# Mutating a nanobody against UPF0237 protein HMPREF0373_02512

Target, the Bacillota UPF0237 protein HMPREF0373_02512: MRENTMEKTTDKTIITVVGKDTVGIIAKVCTYLASNSINVLDISQTIVQDFFNMMMIVDMSSSAKPFADCVKELEQLGEEIGVKIRCQREEIFDMMHRI

Starting nanobody, numbered sequentially: QVQLVESGGGSVQAGGSLRLSCVASGDTRFVQIMGWFRQAPGKEREGVAALFTVTGRTYYADSVKGRFTVSLDNAKNTVYLQMNSLKPEDTALYYCAALAISMDEEHAGELFIYWGQGTQVTVSA

The two are predicted to dock like this:
Amino acid sequence: MRENTMEKTTDKTIITVVGKDTVGIIAKVCTYLASNSINVLDISQTIVQDFFNMMMIVDMSSSAKPFADCVKELEQLGEEIGVKIRCQREEIFDMMHRI
Amino acid sequence: QVQLVESGGGSVQAGGSLRLSCVASGDTRFVQIMGWFRQAPGKEREGVAALFTVTGRTYYADSVKGRFTVSLDNAKNTVYLQMNSLKPEDTALYYCAALAISMDEEHAGELFIYWGQGTQVTVSA
């Protein structure tokens, strides 16, 4: 009989980026993620009345750094760019995963 | 800030079809995902279908793939769930949900979930 003892699930995180629209926001965030082996699963981005807003679903299971370090570094990157970057694991994320 | 009102529920025979509607009102500019959830008696609420409002990308529970279609009419701020080939197992209270990014200074970037009141779908054998 096969025993399910070591199955790894995908570690999904929601990253939100909001703020005044400035040049290079997406490129800078994606460069950080790629540099840390964080895979982007989905992106939704728009600009409303000069406010940039983006939601990303990312897979952190192969991240080069612990989650807490990535959160701090992304928040600092946001401050450098002039946007607010948050990393969240929310109930809706779990529900979307199960879909 | 966002209000959701579902409609279109009812009773049908197995194999039949229903179309649910969910009208969003209030400040919908920052709604990123709209979706449908359902809860059968004695069961936990489960995701059925979801749609990213900007890209139109859709997601479906395995149990409804090929039978249900989620869609959005941006002009009417209305998300639809077309349910075909209905089975008794689809009997549930169906809820509309919206996930929005907060633009409030104090909560900028936080995700908030808004729920409708639900609409009943009953599928008889």

The site spans the target's strands, including T16, D42, S44, N53, M55 and R86, and the loop and helix around I92 and M96. Structures and outcomes alike are computed, with nothing measured in the laboratory. Each candidate is compared with the working design, the best so far.

## F52W and G109V

Is the binder better, worse or tied with F52W in CDR2 and G109V in CDR3? Worse, by prediction. The pose shifts, and the larger ring trades target D42, S44 and I57 for I14 and I92. Valine's backbone hydrogen-bonds to target R86, whereas glycine's bonded to T16. Either mutation could be responsible.

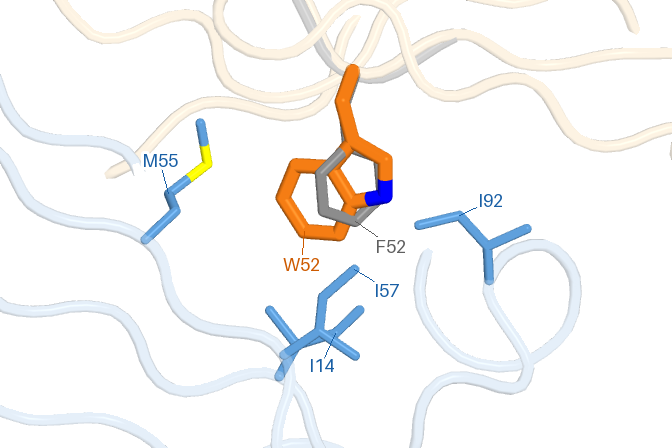
F52W near target I14, M55 and I92, with the old binder overlaid on the new pose, the old side chain gray, the new orange and target residues blue. The close-ups each come from a single predicted structure, whose polar contacts are dashed; the description keeps to bonds found in a majority of the models.

## G109M

How does G109M alone affect binding? Negatively, the prediction suggests. The backbone bond to target T16 disappears, and methionine meets V18, G19 and F51 in a different pose. The original arrangement may leave no room for a side chain here.

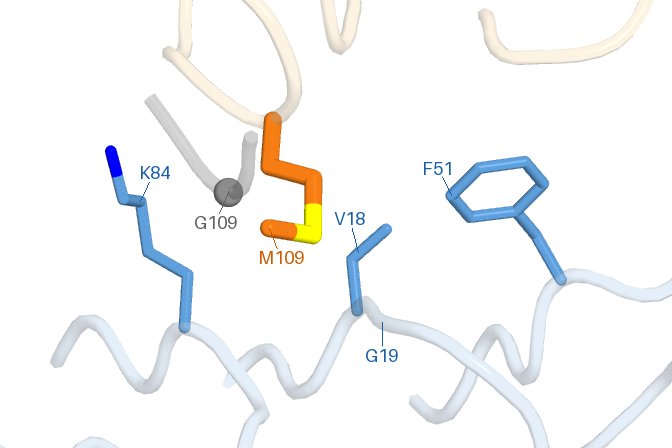
G109M near target V18, G19 and F51, with the old binder overlaid.

## L99F and A108I

Do L99F and A108I in CDR3 enhance affinity, reduce it or leave it alone? They are predicted to be neutral. Phenylalanine reaches target I92, where leucine only grazed M55. Isoleucine keeps the backbone bond to target R86 and adds V18 and K84. Binder L111 loses packing against target T16 and Q88, perhaps offsetting these gains.

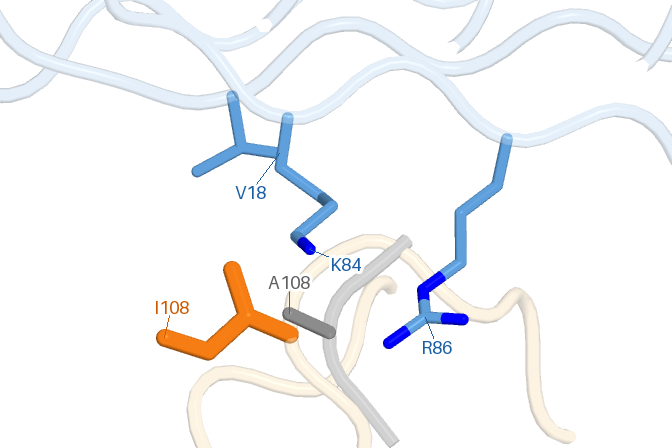
A108I with target V18, K84 and R86.

## Y59F

Does Y59F in CDR2 win, lose or tie? It ties in the prediction. Removing the hydroxyl ends a hydrogen bond to target D42 and leaves no steady contact. That bond seems dispensable, possibly because binder R57 already pairs with D42.

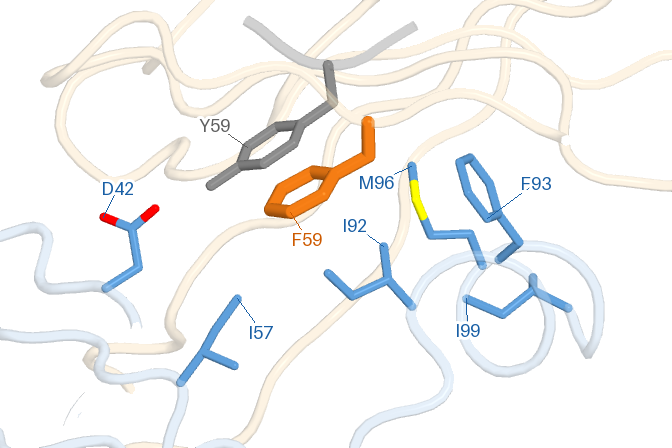
Y59F with target D42, I57 and M96.

## F52H and E110T

What impact do F52H in CDR2 and E110T in CDR3 have? Most likely negative, as modelled. The smaller, more polar histidine only brushes target D42, S44 and M55, where phenylalanine sat snugly. Threonine cannot keep glutamate's salt bridge to target R86. The two losses cannot be weighed separately.

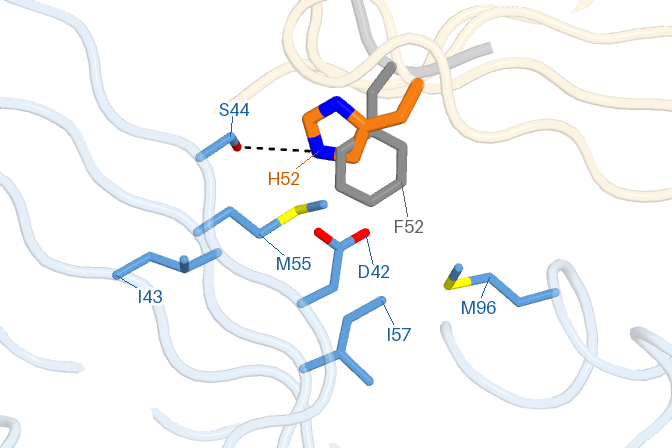
F52H with target D42, S44, M55 and I57.

## Q32H and D104E

What do Q32H in CDR1 and D104E in CDR3 do to affinity? They are predicted to enhance it, and both enter the working design. Histidine preserves glutamine's hydrogen bonds to target S44 and N53 while adding packing against S44. Binder I101 gains target N53 and M55, and binder D62 forms a salt bridge with target R98. Position 104 has no steady contact before or after, but neither mutation is tested alone.

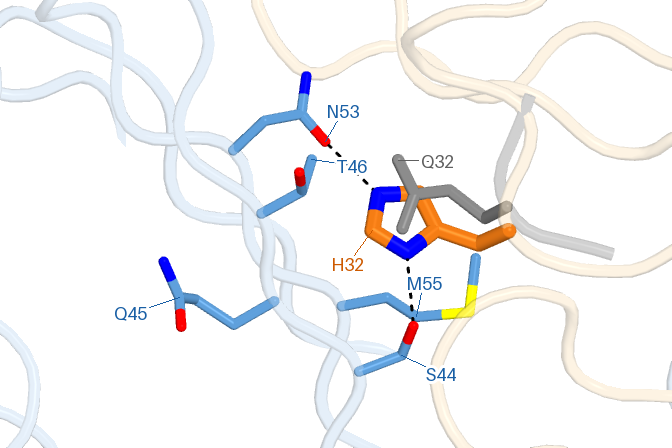
Q32H with target S44, N53 and M55.

## I101M

Is I101M in CDR3 better, worse or a tie? A computed tie. Methionine keeps isoleucine's contacts with target T16 and M55 and exchanges N53 for V18, so a flexible nonpolar chain apparently serves about as well.

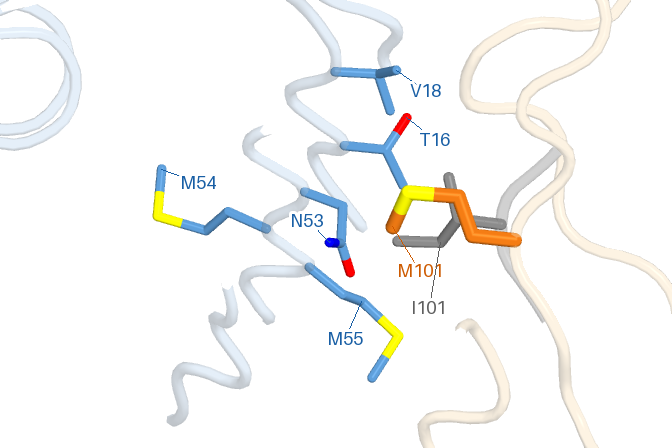
I101M with target T16, V18, N53 and M55.

## I101T

How does binding respond to I101T? Negatively, according to the model. Threonine retains target N53 but loses T16 and M55. It is probably too short and polar to cover this patch.

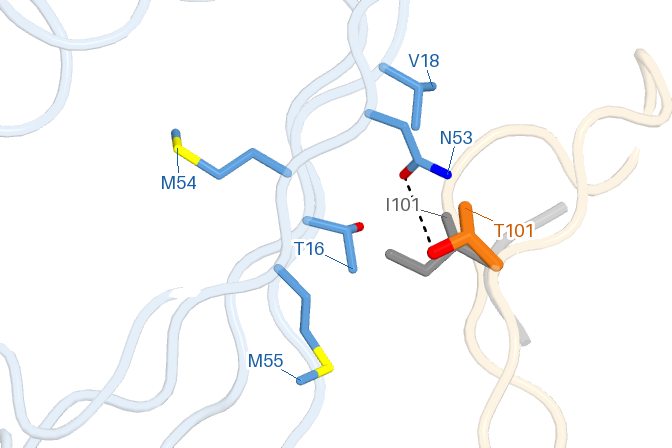
I101T with target T16, N53 and M55.

## V54T

Does V54T in CDR2 raise, lower or preserve affinity? It is expected to raise it, and is carried forward. Valine only skims target S44 and Q45, while the similarly shaped threonine hydrogen-bonds to S44. The gain comes despite losing binder D62's salt bridge to target R98.

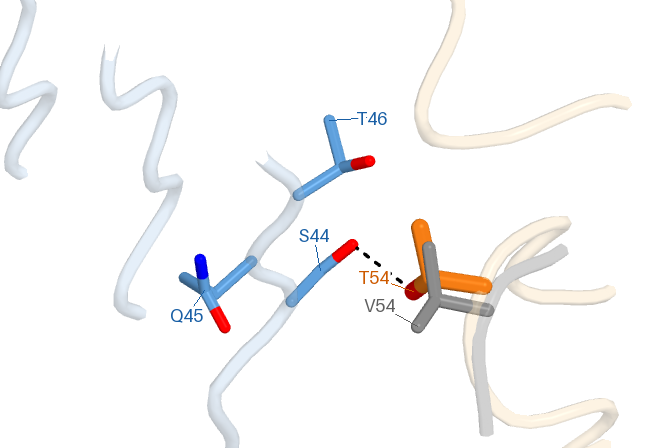
V54T with target S44 and Q45.

## H32T

Where does H32T in CDR1 rank against the working design? Far worse, by prediction. Threonine still touches target M55 but loses the hydrogen bonds to S44 and N53, and binder F30 and I101 also lose N53. A short side chain seemingly cannot bridge these strands as glutamine and histidine do.

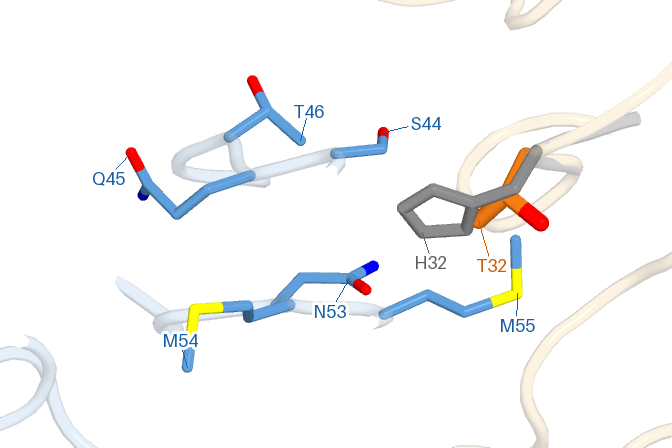
H32T with target S44, N53 and M55.

## T54S

What is the effect of T54S in CDR2? Most likely negative, as computed. Serine keeps the bond to target S44, yet the pose shifts and binder F37, L99 and I113 lose contacts around target I92 and F93. Threonine's methyl group may help seat the loop, so a hydroxyl alone appears insufficient.

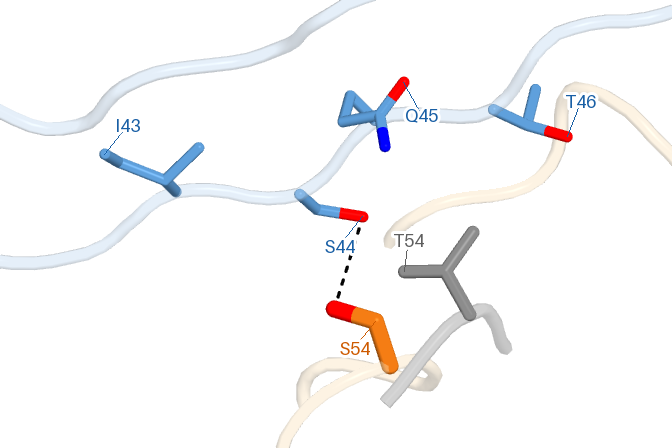
T54S with target S44 and Q45.

## I113S

Is I113S in CDR3 enhancing, reducing or neutral for affinity? Enhancing, the model predicts, and it joins the working design. Isoleucine rests against target I92, which serine scarcely reaches, while binder L99 gains target E90. Less bulk may let the neighbours settle, though the contacts do not clearly explain the gain.

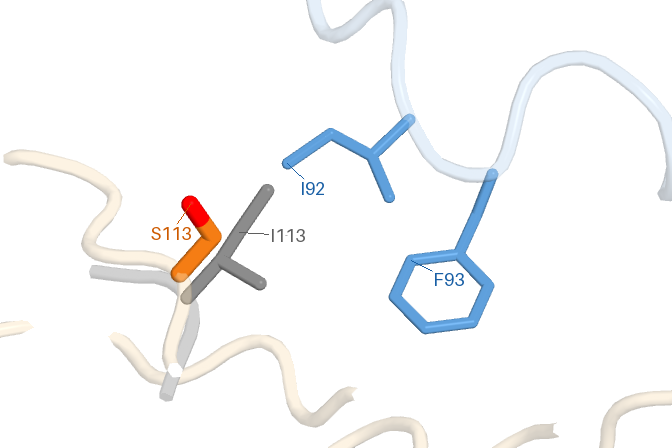
I113S with target I92 and F93.

## I33M

Does I33M in CDR1 come out ahead, behind or level? Behind, in the prediction. Methionine holds target M55 and F93 but loses M96. Branched isoleucine plausibly fills this hydrophobic space better.

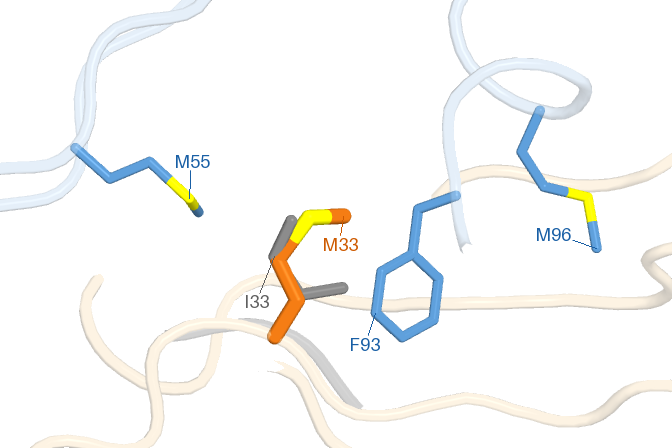
I33M with target M55, F93 and M96.

## A108K

How does A108K in CDR3 bear on binding? The modelled impact is negative. Lysine keeps the backbone bond to target R86 and reaches V18 and K84, as isoleucine did in a tied candidate. Its positive charge beside target K84 and R86 may be the difference, though binder I33 also loses target M96.

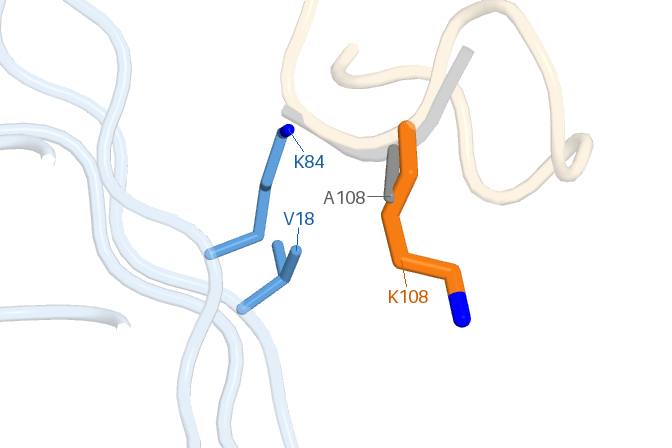
A108K with target V18 and K84.

## I101L

What happens to affinity with I101L in CDR3? It is predicted to fall. Leucine keeps target T16 and N53 but loses M55. Isoleucine and methionine both reach M55, whereas threonine and leucine do not, suggesting that this contact matters.

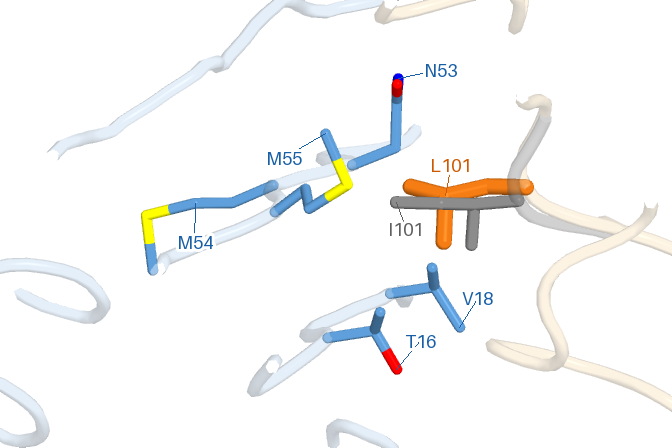
I101L with target T16, N53 and M55.

## F52H and M103T

Are F52H in CDR2 and M103T in CDR3 better, worse or a tie? Far worse, as computed, with a shifted pose. Histidine gains a hydrogen bond to target D42 but gives up I57 and M96. Threonine keeps target V18 and F51 but loses N53. Reduced nonpolar coverage is a plausible cause, though neither mutation is isolated.

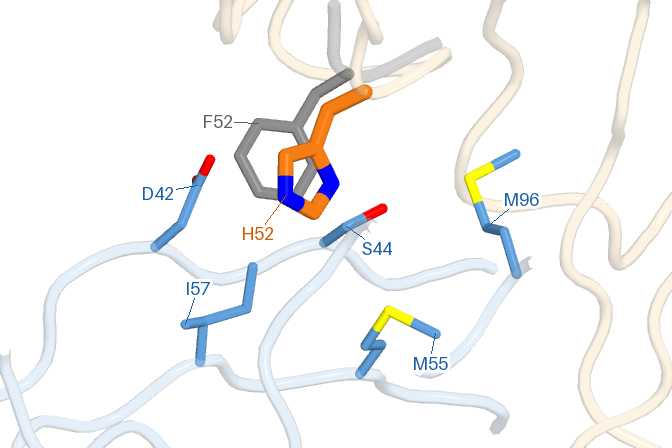
F52H with target D42, S44, I57 and M96.

## F30L and A108L

What impact do F30L in CDR1 and A108L in CDR3 have? Most likely negligible, by prediction. L30 keeps target V48 but loses N53, while L108 adds target V18 and K84 and retains the backbone bond to R86. The effects may be small or may cancel.

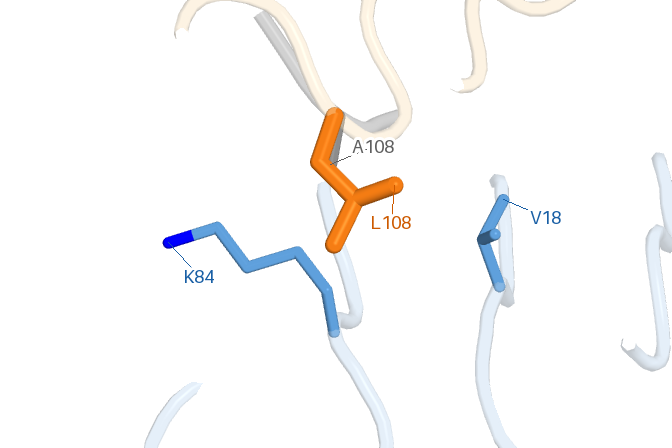
A108L with target V18 and K84.

## M103L

Does M103L in CDR3 strengthen, weaken or maintain affinity? It is expected to weaken it. Leucine touches target V18 and F51 but misses N53, which binder I101 also loses. Methionine's longer reach probably suits this spot.

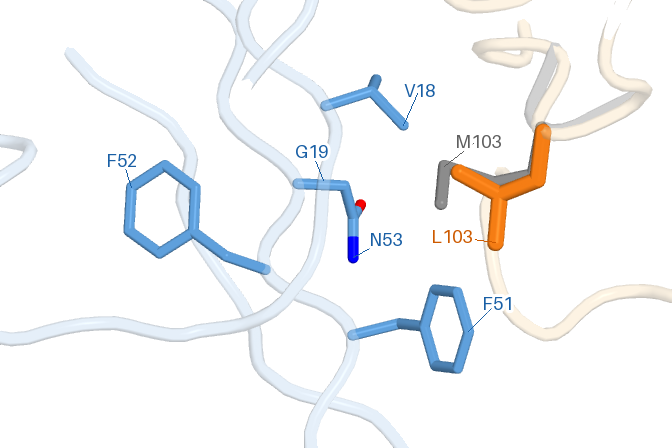
M103L with target V18, F51 and N53.

## The resulting design

Which design is best overall? The one carrying Q32H, V54T, D104E and I113S, which is predicted to be far better than the start and has a confidently modelled interface.

Its sequence: QVQLVESGGGSVQAGGSLRLSCVASGDTRFVHIMGWFRQAPGKEREGVAALFTTTGRTYYADSVKGRFTVSLDNAKNTVYLQMNSLKPEDTALYYCAALAISMEEEHAGELFSYWGQGTQVTVSA

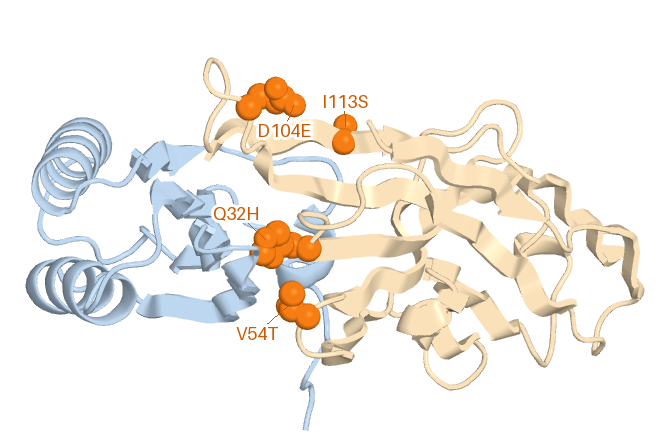
The final complex, with the target pale blue, the binder pale orange and side chains that differ from the start as orange spheres.

## What does this target want from a binder?

At the polar centre, the predictions favor a side chain at binder position 32 that bonds to both target S44 and N53, as histidine does, and threonine at 54 to engage S44. Around these they favor well-fitted nonpolar residues: isoleucine at 33 for target M55, F93 and M96, isoleucine or methionine at 101 for T16 and M55, and methionine at 103 for V18, F51 and N53.

Glycine at binder 109 and serine at 113 are also favored. Binder F52 and the salt bridge from binder E110 to target R86 look worth keeping, although they are only changed alongside other mutations. Binder Y59's hydroxyl appears optional, and larger nonpolar residues at 108 seem tolerated in the pairs tried.

The predictions argue against threonine at binder 32 or 101, serine at 54, lysine at 108 and bulk at 109. Even the conservative I33M, I101L and M103L fare worse, so shape appears to matter alongside hydrophobicity.